# A nanobody against a Knr4/Smi1-like protein

A phenylalanine on a loop of the target, the Knr4/Smi1-like domain-containing protein of Actinotalea ferrariae, lay among aliphatic side chains of the starting nanobody. Every structure and outcome described here was computed, and no binding was measured.

Target sequence: MRDPNLTGLLAELEDQLRRQGAPIVDHLVSGSSDEQIDAVIAPLGIALPEELRVWWRWQDGLADPEVEGGLPGGWEPMSIAHAVARHAEEPHREDGTVGDLYWRDEWLPFAIWGNDVLFVDCGRTDAEGAAAPVRCRRWFGWEGSEADRAQSLAEVVRIWVTALGEGYCVWDPAADLWELRDPGALSALGGLWLF

Starting nanobody: QVQLAESGGGLVQPGGSLRLSCSASGGVVPILTVGWYRQAPGKQRELVASIALNKSGKTNYADSVKGRFTISRDNVEKRVYLEMNNLKPEDTAVYYCNAKNALGQYWGQGTQVTVSS

Residues are numbered sequentially along each chain, without an antibody numbering scheme. The phenylalanine, target Phe140, touched binder Ala24, Ile31, Val34, Leu53 and Val80, while target Trp113 met both CDR1 and CDR2. Each step mutated the running best, initially this nanobody.

## CDR1 and its neighbours around Phe140

Step 1 put glycine in place of Ile31 in CDR1, which had rested on target Phe140, and isoleucine in place of Leu103 in CDR3, which had touched target Pro183. The variant scored far below the starting design and could not be placed reliably on the target. Glycine probably removed hydrophobic packing and loosened the loop, although the two mutations were not separated.

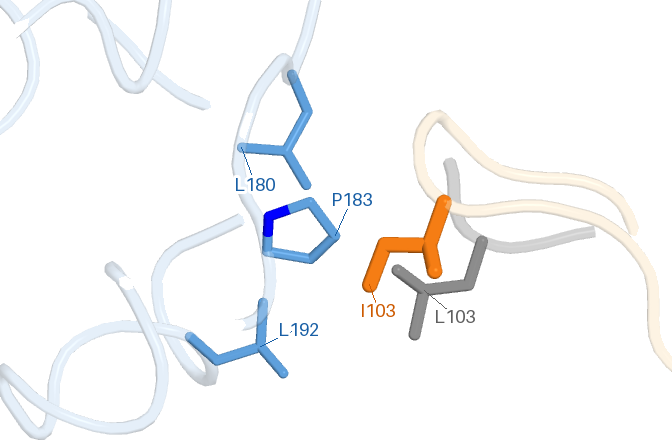
Isoleucine (orange) in place of binder Leu103 (gray), with target Leu180, Pro183 and Leu192 (blue). Dashes in these pictures mark polar contacts in a single prediction; the description keeps to bonds found in a majority of the models.

Step 2 changed two binder residues that contacted target Phe140, with asparagine in place of Ile31 and phenylalanine in place of Leu53, a CDR2 residue that also met target Trp113. The modelled interface deteriorated sharply, leaving no dependable pose. A polar amide may have suited the aromatic surface poorly, or the new ring may have crowded it.

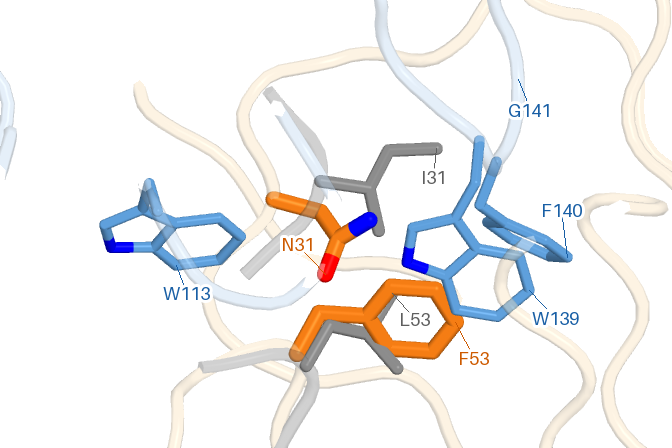
Asparagine in place of Ile31 and phenylalanine in place of Leu53, overlaid on the earlier pose beside target Trp113 and Phe140.

In step 3, CDR1 received tyrosine in place of Gly26, whose backbone had hydrogen-bonded to that of target Gly141, and methionine in place of Val29, which had lain against target Leu192 and Phe195. This variant was expected to be a weaker binder. Its position on the target was uncertain, so contacts could not explain the decline.

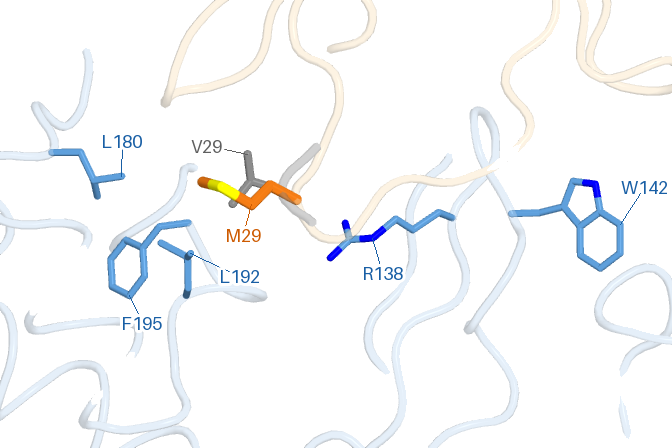
Methionine in place of binder Val29, with target Leu180, Leu192 and Phe195.

## Polar contacts near Gly141 and Glu76

Step 4 introduced isoleucine in place of Gly27, another backbone partner of target Gly141, and threonine in place of Lys55. That CDR2 lysine had formed a salt bridge with target Glu76 and a hydrogen bond to the backbone of target Pro65. The modelled interface improved, and both mutations entered the running best. Ile27 packed against Gly141 and made backbone bonds with it and target Glu143, while Thr55 hydrogen-bonded to Glu76. The binder's Ile31 backbone also gained a bond to target Trp113. A better-seated CDR1 may have outweighed the lost salt bridge.

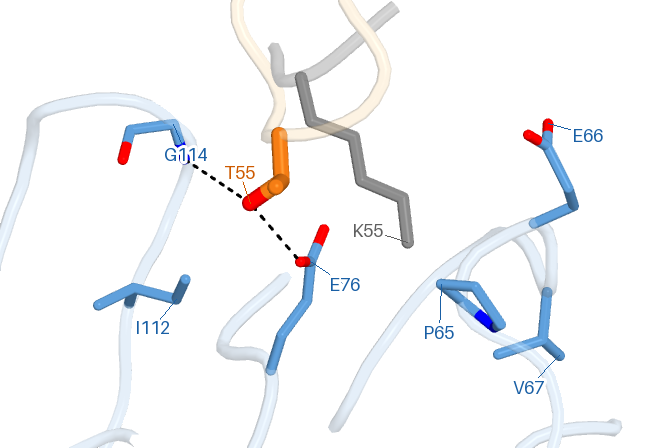
Threonine in place of binder Lys55, with target Pro65, Val67 and Glu76.

Step 5 tried phenylalanine in place of Leu32, a CDR1 contact of target Trp113 and Leu177, and serine in place of Thr55, the partner of target Glu76. The variant scored about level with the running best, which was retained. Both new residues kept the same partners, which probably explained the tolerance, although binder Leu103 lost contact with target Leu180.

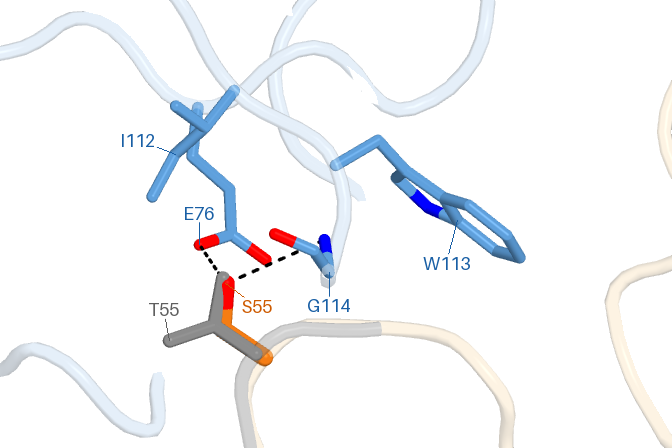
Serine in place of binder Thr55, with target Glu76, Trp113 and Gly114.

## Hydrophobic contacts across the CDRs

Step 6 placed threonine in place of Ile31, which had engaged target Phe140 and Trp113, and tyrosine in place of Asn54 in CDR2, which had touched Trp113 and hydrogen-bonded to target Glu68. The result scored below the running best. Thr31 still met Phe140 and Tyr54 still met Trp113, but the hydrogen bonds at both positions disappeared, as did that between binder Thr55 and target Glu76. New CDR1 packing apparently did not make up for them.

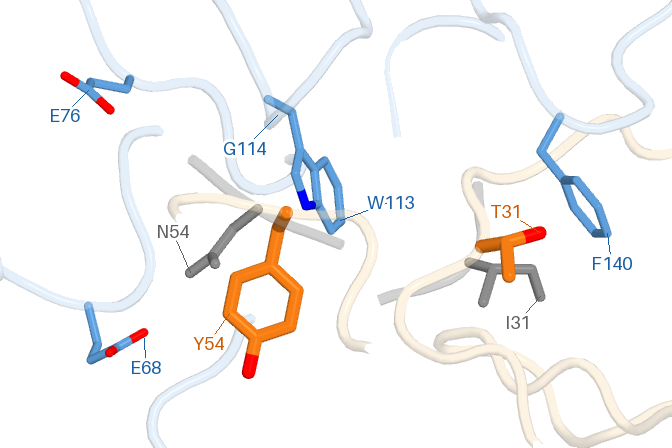
Tyrosine in place of Asn54 and threonine in place of Ile31, with target Glu68, Trp113 and Phe140.

Step 7 combined proline in place of Gly26, leucine in place of both Ile27 and Val29, and valine in place of Leu53. On the target, Gly26 had bonded to Glu143, Ile27 to Gly141 and Glu143, Val29 had touched Leu180 and Leu192, and Leu53 had met Trp139 and Phe140. A much weaker binder was predicted, with no trustworthy pose. Proline restricts the backbone and lacks an amide hydrogen, but any of the mutations could have contributed.

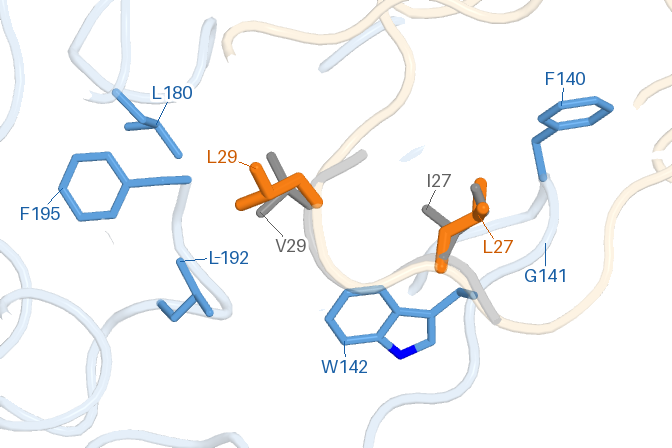
Leucine in place of both Ile27 and Val29, overlaid on the earlier pose near target Gly141, Leu180 and Leu192.

Step 8 brought leucine in place of Gly26, isoleucine in place of Val28, tyrosine in place of Ile31 and lysine in place of Leu103. Their target partners had been, respectively, Glu143; Leu192; Trp113 and Phe140; and Leu180 and Pro183. The modelled interface deteriorated severely, and its geometry became unreliable. Extra bulk beside Phe140 and a charge on a nonpolar patch were both plausible causes.

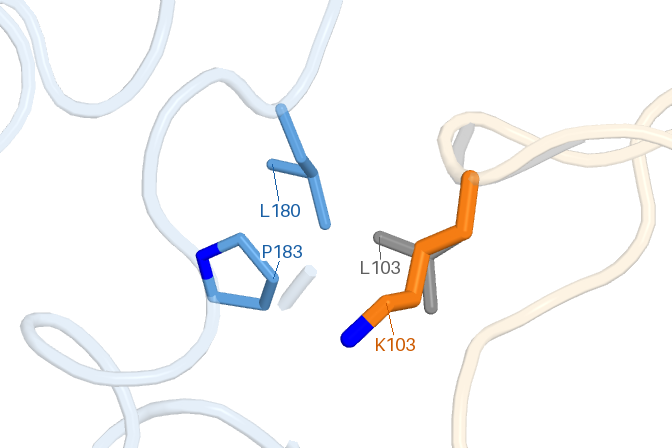
Lysine in place of binder Leu103, overlaid on the earlier pose beside target Leu180 and Pro183.

## The surface around Trp113 and Phe195

Step 9 put arginine in place of Pro30, which had rested on target Arg138 and Phe195, and lysine in place of Thr55, which had bonded to target Glu76. The variant was expected to be a stronger binder and became the running best. Arg30 in CDR1 lay against target Trp113 and hydrogen-bonded to the backbones of target Gly73 and Phe195, while Lys55 recovered its salt bridge and its bond to target Pro65. Several backbone bonds shifted elsewhere. Long side chains that donate hydrogen bonds seemed suited to these carbonyl and carboxylate oxygens, though neither mutation could be credited alone.

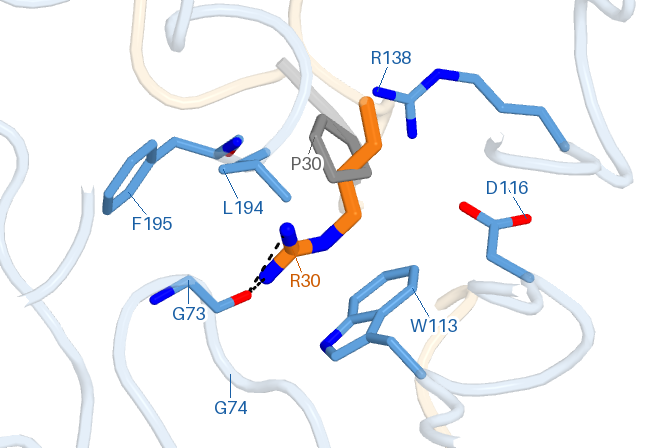
Arginine in place of binder Pro30, with target Gly73, Trp113, Arg138 and Phe195.

Step 10 tested tryptophan in place of Arg30, the partner of target Gly73, Trp113 and Phe195, with phenylalanine in place of Leu32, which also touched Trp113. The modelled interface deteriorated. Trp30 contacted the same residues and target Arg138 but made none of arginine's hydrogen bonds, while Phe32 met target Trp113 and Leu177. Because Phe32 had appeared tolerable in step 5, losing the arginine was the likelier cause.

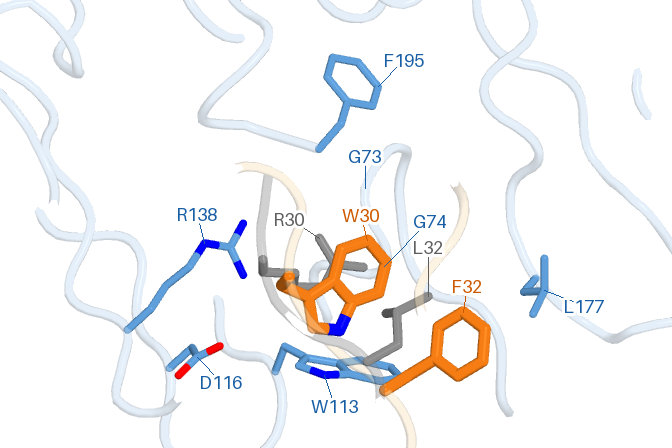
Tryptophan in place of Arg30 and phenylalanine in place of Leu32, with target Gly73, Trp113, Leu177 and Phe195.

In step 11, tyrosine in place of Arg30, which had bonded to the target backbone, accompanied proline in place of Leu103, the contact with target Pro183. This design scored far below the running best and yielded no credible pose. Lost arginine bonds, a distorted CDR3, or both may have been responsible.

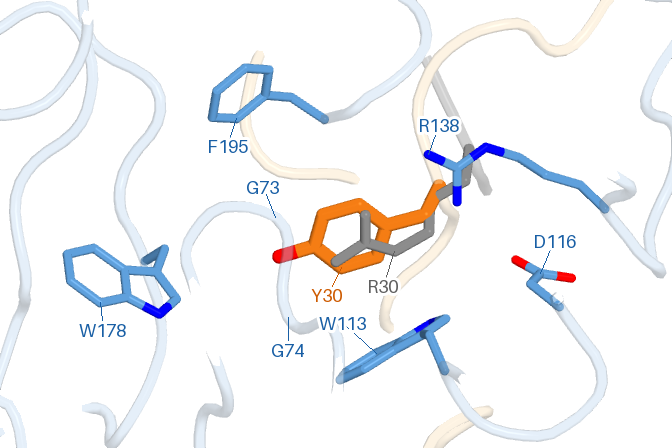
Tyrosine in place of binder Arg30, with target Gly73, Trp113 and Phe195.

Step 12 introduced arginine in place of Gly26, which by then only grazed target Glu143, and aspartate in place of Asn54, which lay against target Trp113. The variant scored above the running best and replaced it. Arg26 bonded to Glu143 through its backbone, Asp54 kept the Trp113 contact, and binder Arg30 gained bonds to the backbones of target Leu194 and Phe195. Neither new charge formed a salt bridge with the target, so the benefit may have been indirect.

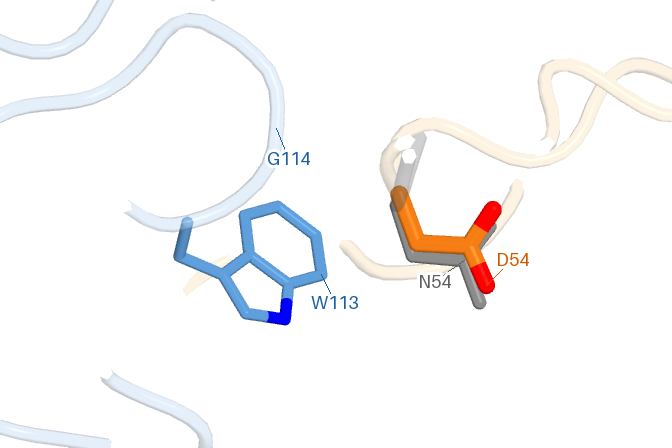
Aspartate in place of binder Asn54, with target Trp113 and Gly114.

## CDR1 along Arg138 and Leu192

Step 13 put glycine in place of both Arg26 and Ile27, isoleucine in place of Val28, and valine in place of Ala102 in CDR3. On the target, Arg26 had bonded to Glu143, Ile27 had touched Gly141, Val28 had met Leu192 and bonded to Arg138, and Ala102 had touched Leu180. The modelled interface improved, and all these mutations were carried forward. The glycines made only marginal contact, but Ile28 spanned target Leu192 and Trp193, and Val102 remained on Leu180. Fuller hydrophobic packing, perhaps helped by a more flexible loop, seemed to outweigh the loss of several hydrogen bonds.

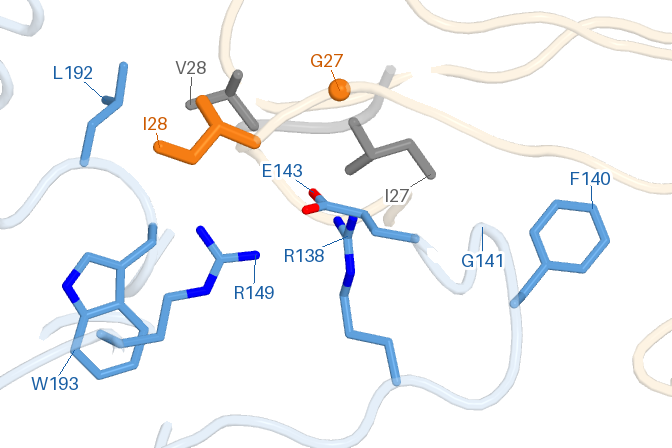
Isoleucine in place of Val28 and glycine in place of Ile27, with target Arg138, Gly141, Leu192 and Trp193.

Step 14 used serine in place of Ile28, Arg30 and Lys55, and threonine in place of Val29. The CDR1 residues had covered target Trp113, Arg138, Leu192, Trp193 and Phe195, with Arg30 also bonding to the target backbone, and Lys55 had paired with target Glu76. The variant was expected to be a far weaker binder. Thr29 kept its packing, and Ser28 and Ser30 found hydrogen bonds to target Arg138 and Asp116, respectively. These probably could not replace Ile28's packing, Arg30's reach or the salt bridge, as Ser55 merely brushed target Gly114.

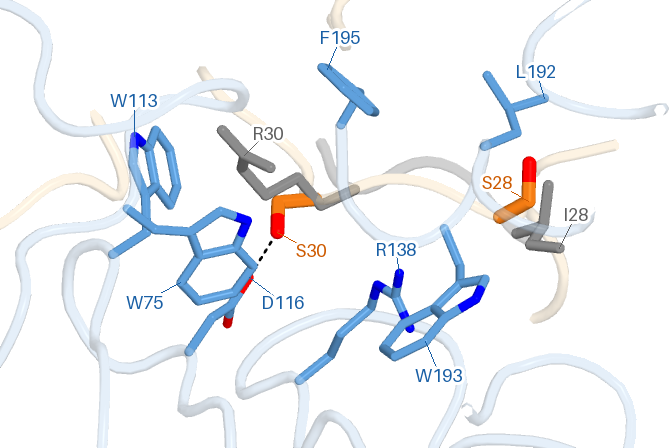
Serine in place of both Arg30 and Ile28, with target Trp113, Asp116, Arg138, Leu192 and Trp193.

Step 15 paired glutamine in place of Gly27, which had scarcely reached target Arg138 and Glu143, with isoleucine in place of Arg30, which had bonded to the backbones of target Gly73 and Leu194. It scored far below the running best. Gln27 lay against target Arg138 and Gly141, and Ile30 against target Trp75, Trp113 and Phe195, while binder Lys55 lost its bond to target Val67. Packing again seemed a poor substitute for arginine's hydrogen bonds, although glutamine may also have carried a cost.

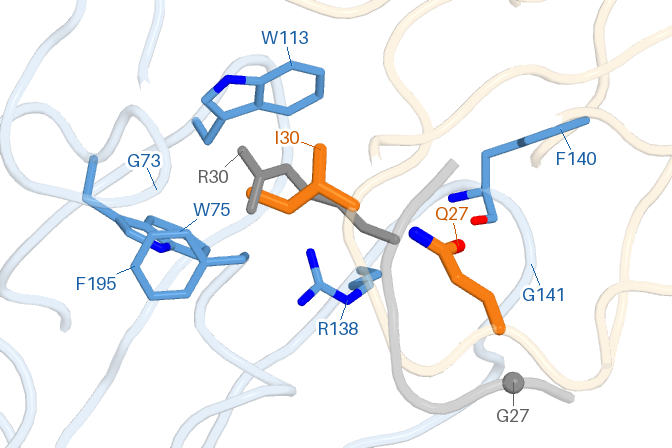
Isoleucine in place of Arg30 and glutamine in place of Gly27, with target Gly73, Trp75, Trp113, Arg138 and Gly141.

## The whole interface

The design from step 13 was the best overall. It scored far above the start, and its interface was predicted with confidence. It differed from the starting nanobody at Ile28, Arg30, Asp54 and Val102.

Final nanobody: QVQLAESGGGLVQPGGSLRLSCSASGGIVRILTVGWYRQAPGKQRELVASIALDKSGKTNYADSVKGRFTISRDNVEKRVYLEMNNLKPEDTAVYYCNAKNVLGQYWGQGTQVTVSS

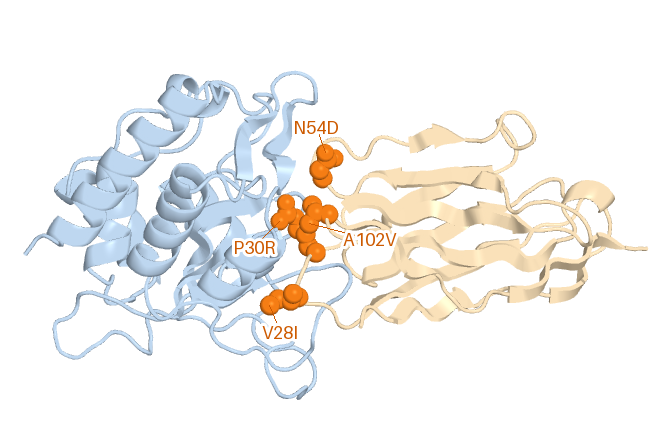
The final complex, with the target pale blue, the binder pale orange and side chains that differ from the start as orange spheres.

The predictions favored a binder led by CDR1, although mutations always came in groups and individual roles remained inferences. Aliphatic residues suited the hydrophobic patches: binder Ile31 and Leu53, with framework support, around target Phe140; Ile28 and Val29 across target Leu192, Trp193 and Phe195; and Val102 and Leu103 on target Leu180 and Pro183. Arginine was preferred at binder position 30, where it both covered target Trp113 and reached the target backbone. Binder Leu32 and Asp54 added to the Trp113 contact, and position 55 supplied a hydrogen-bond donor for target Glu76, lysine in the best design. The predictions disfavored combinations that replaced binder Ile31, Val29, Leu53 or Leu103, or that exchanged Arg30 for an aromatic, aliphatic or short polar side chain.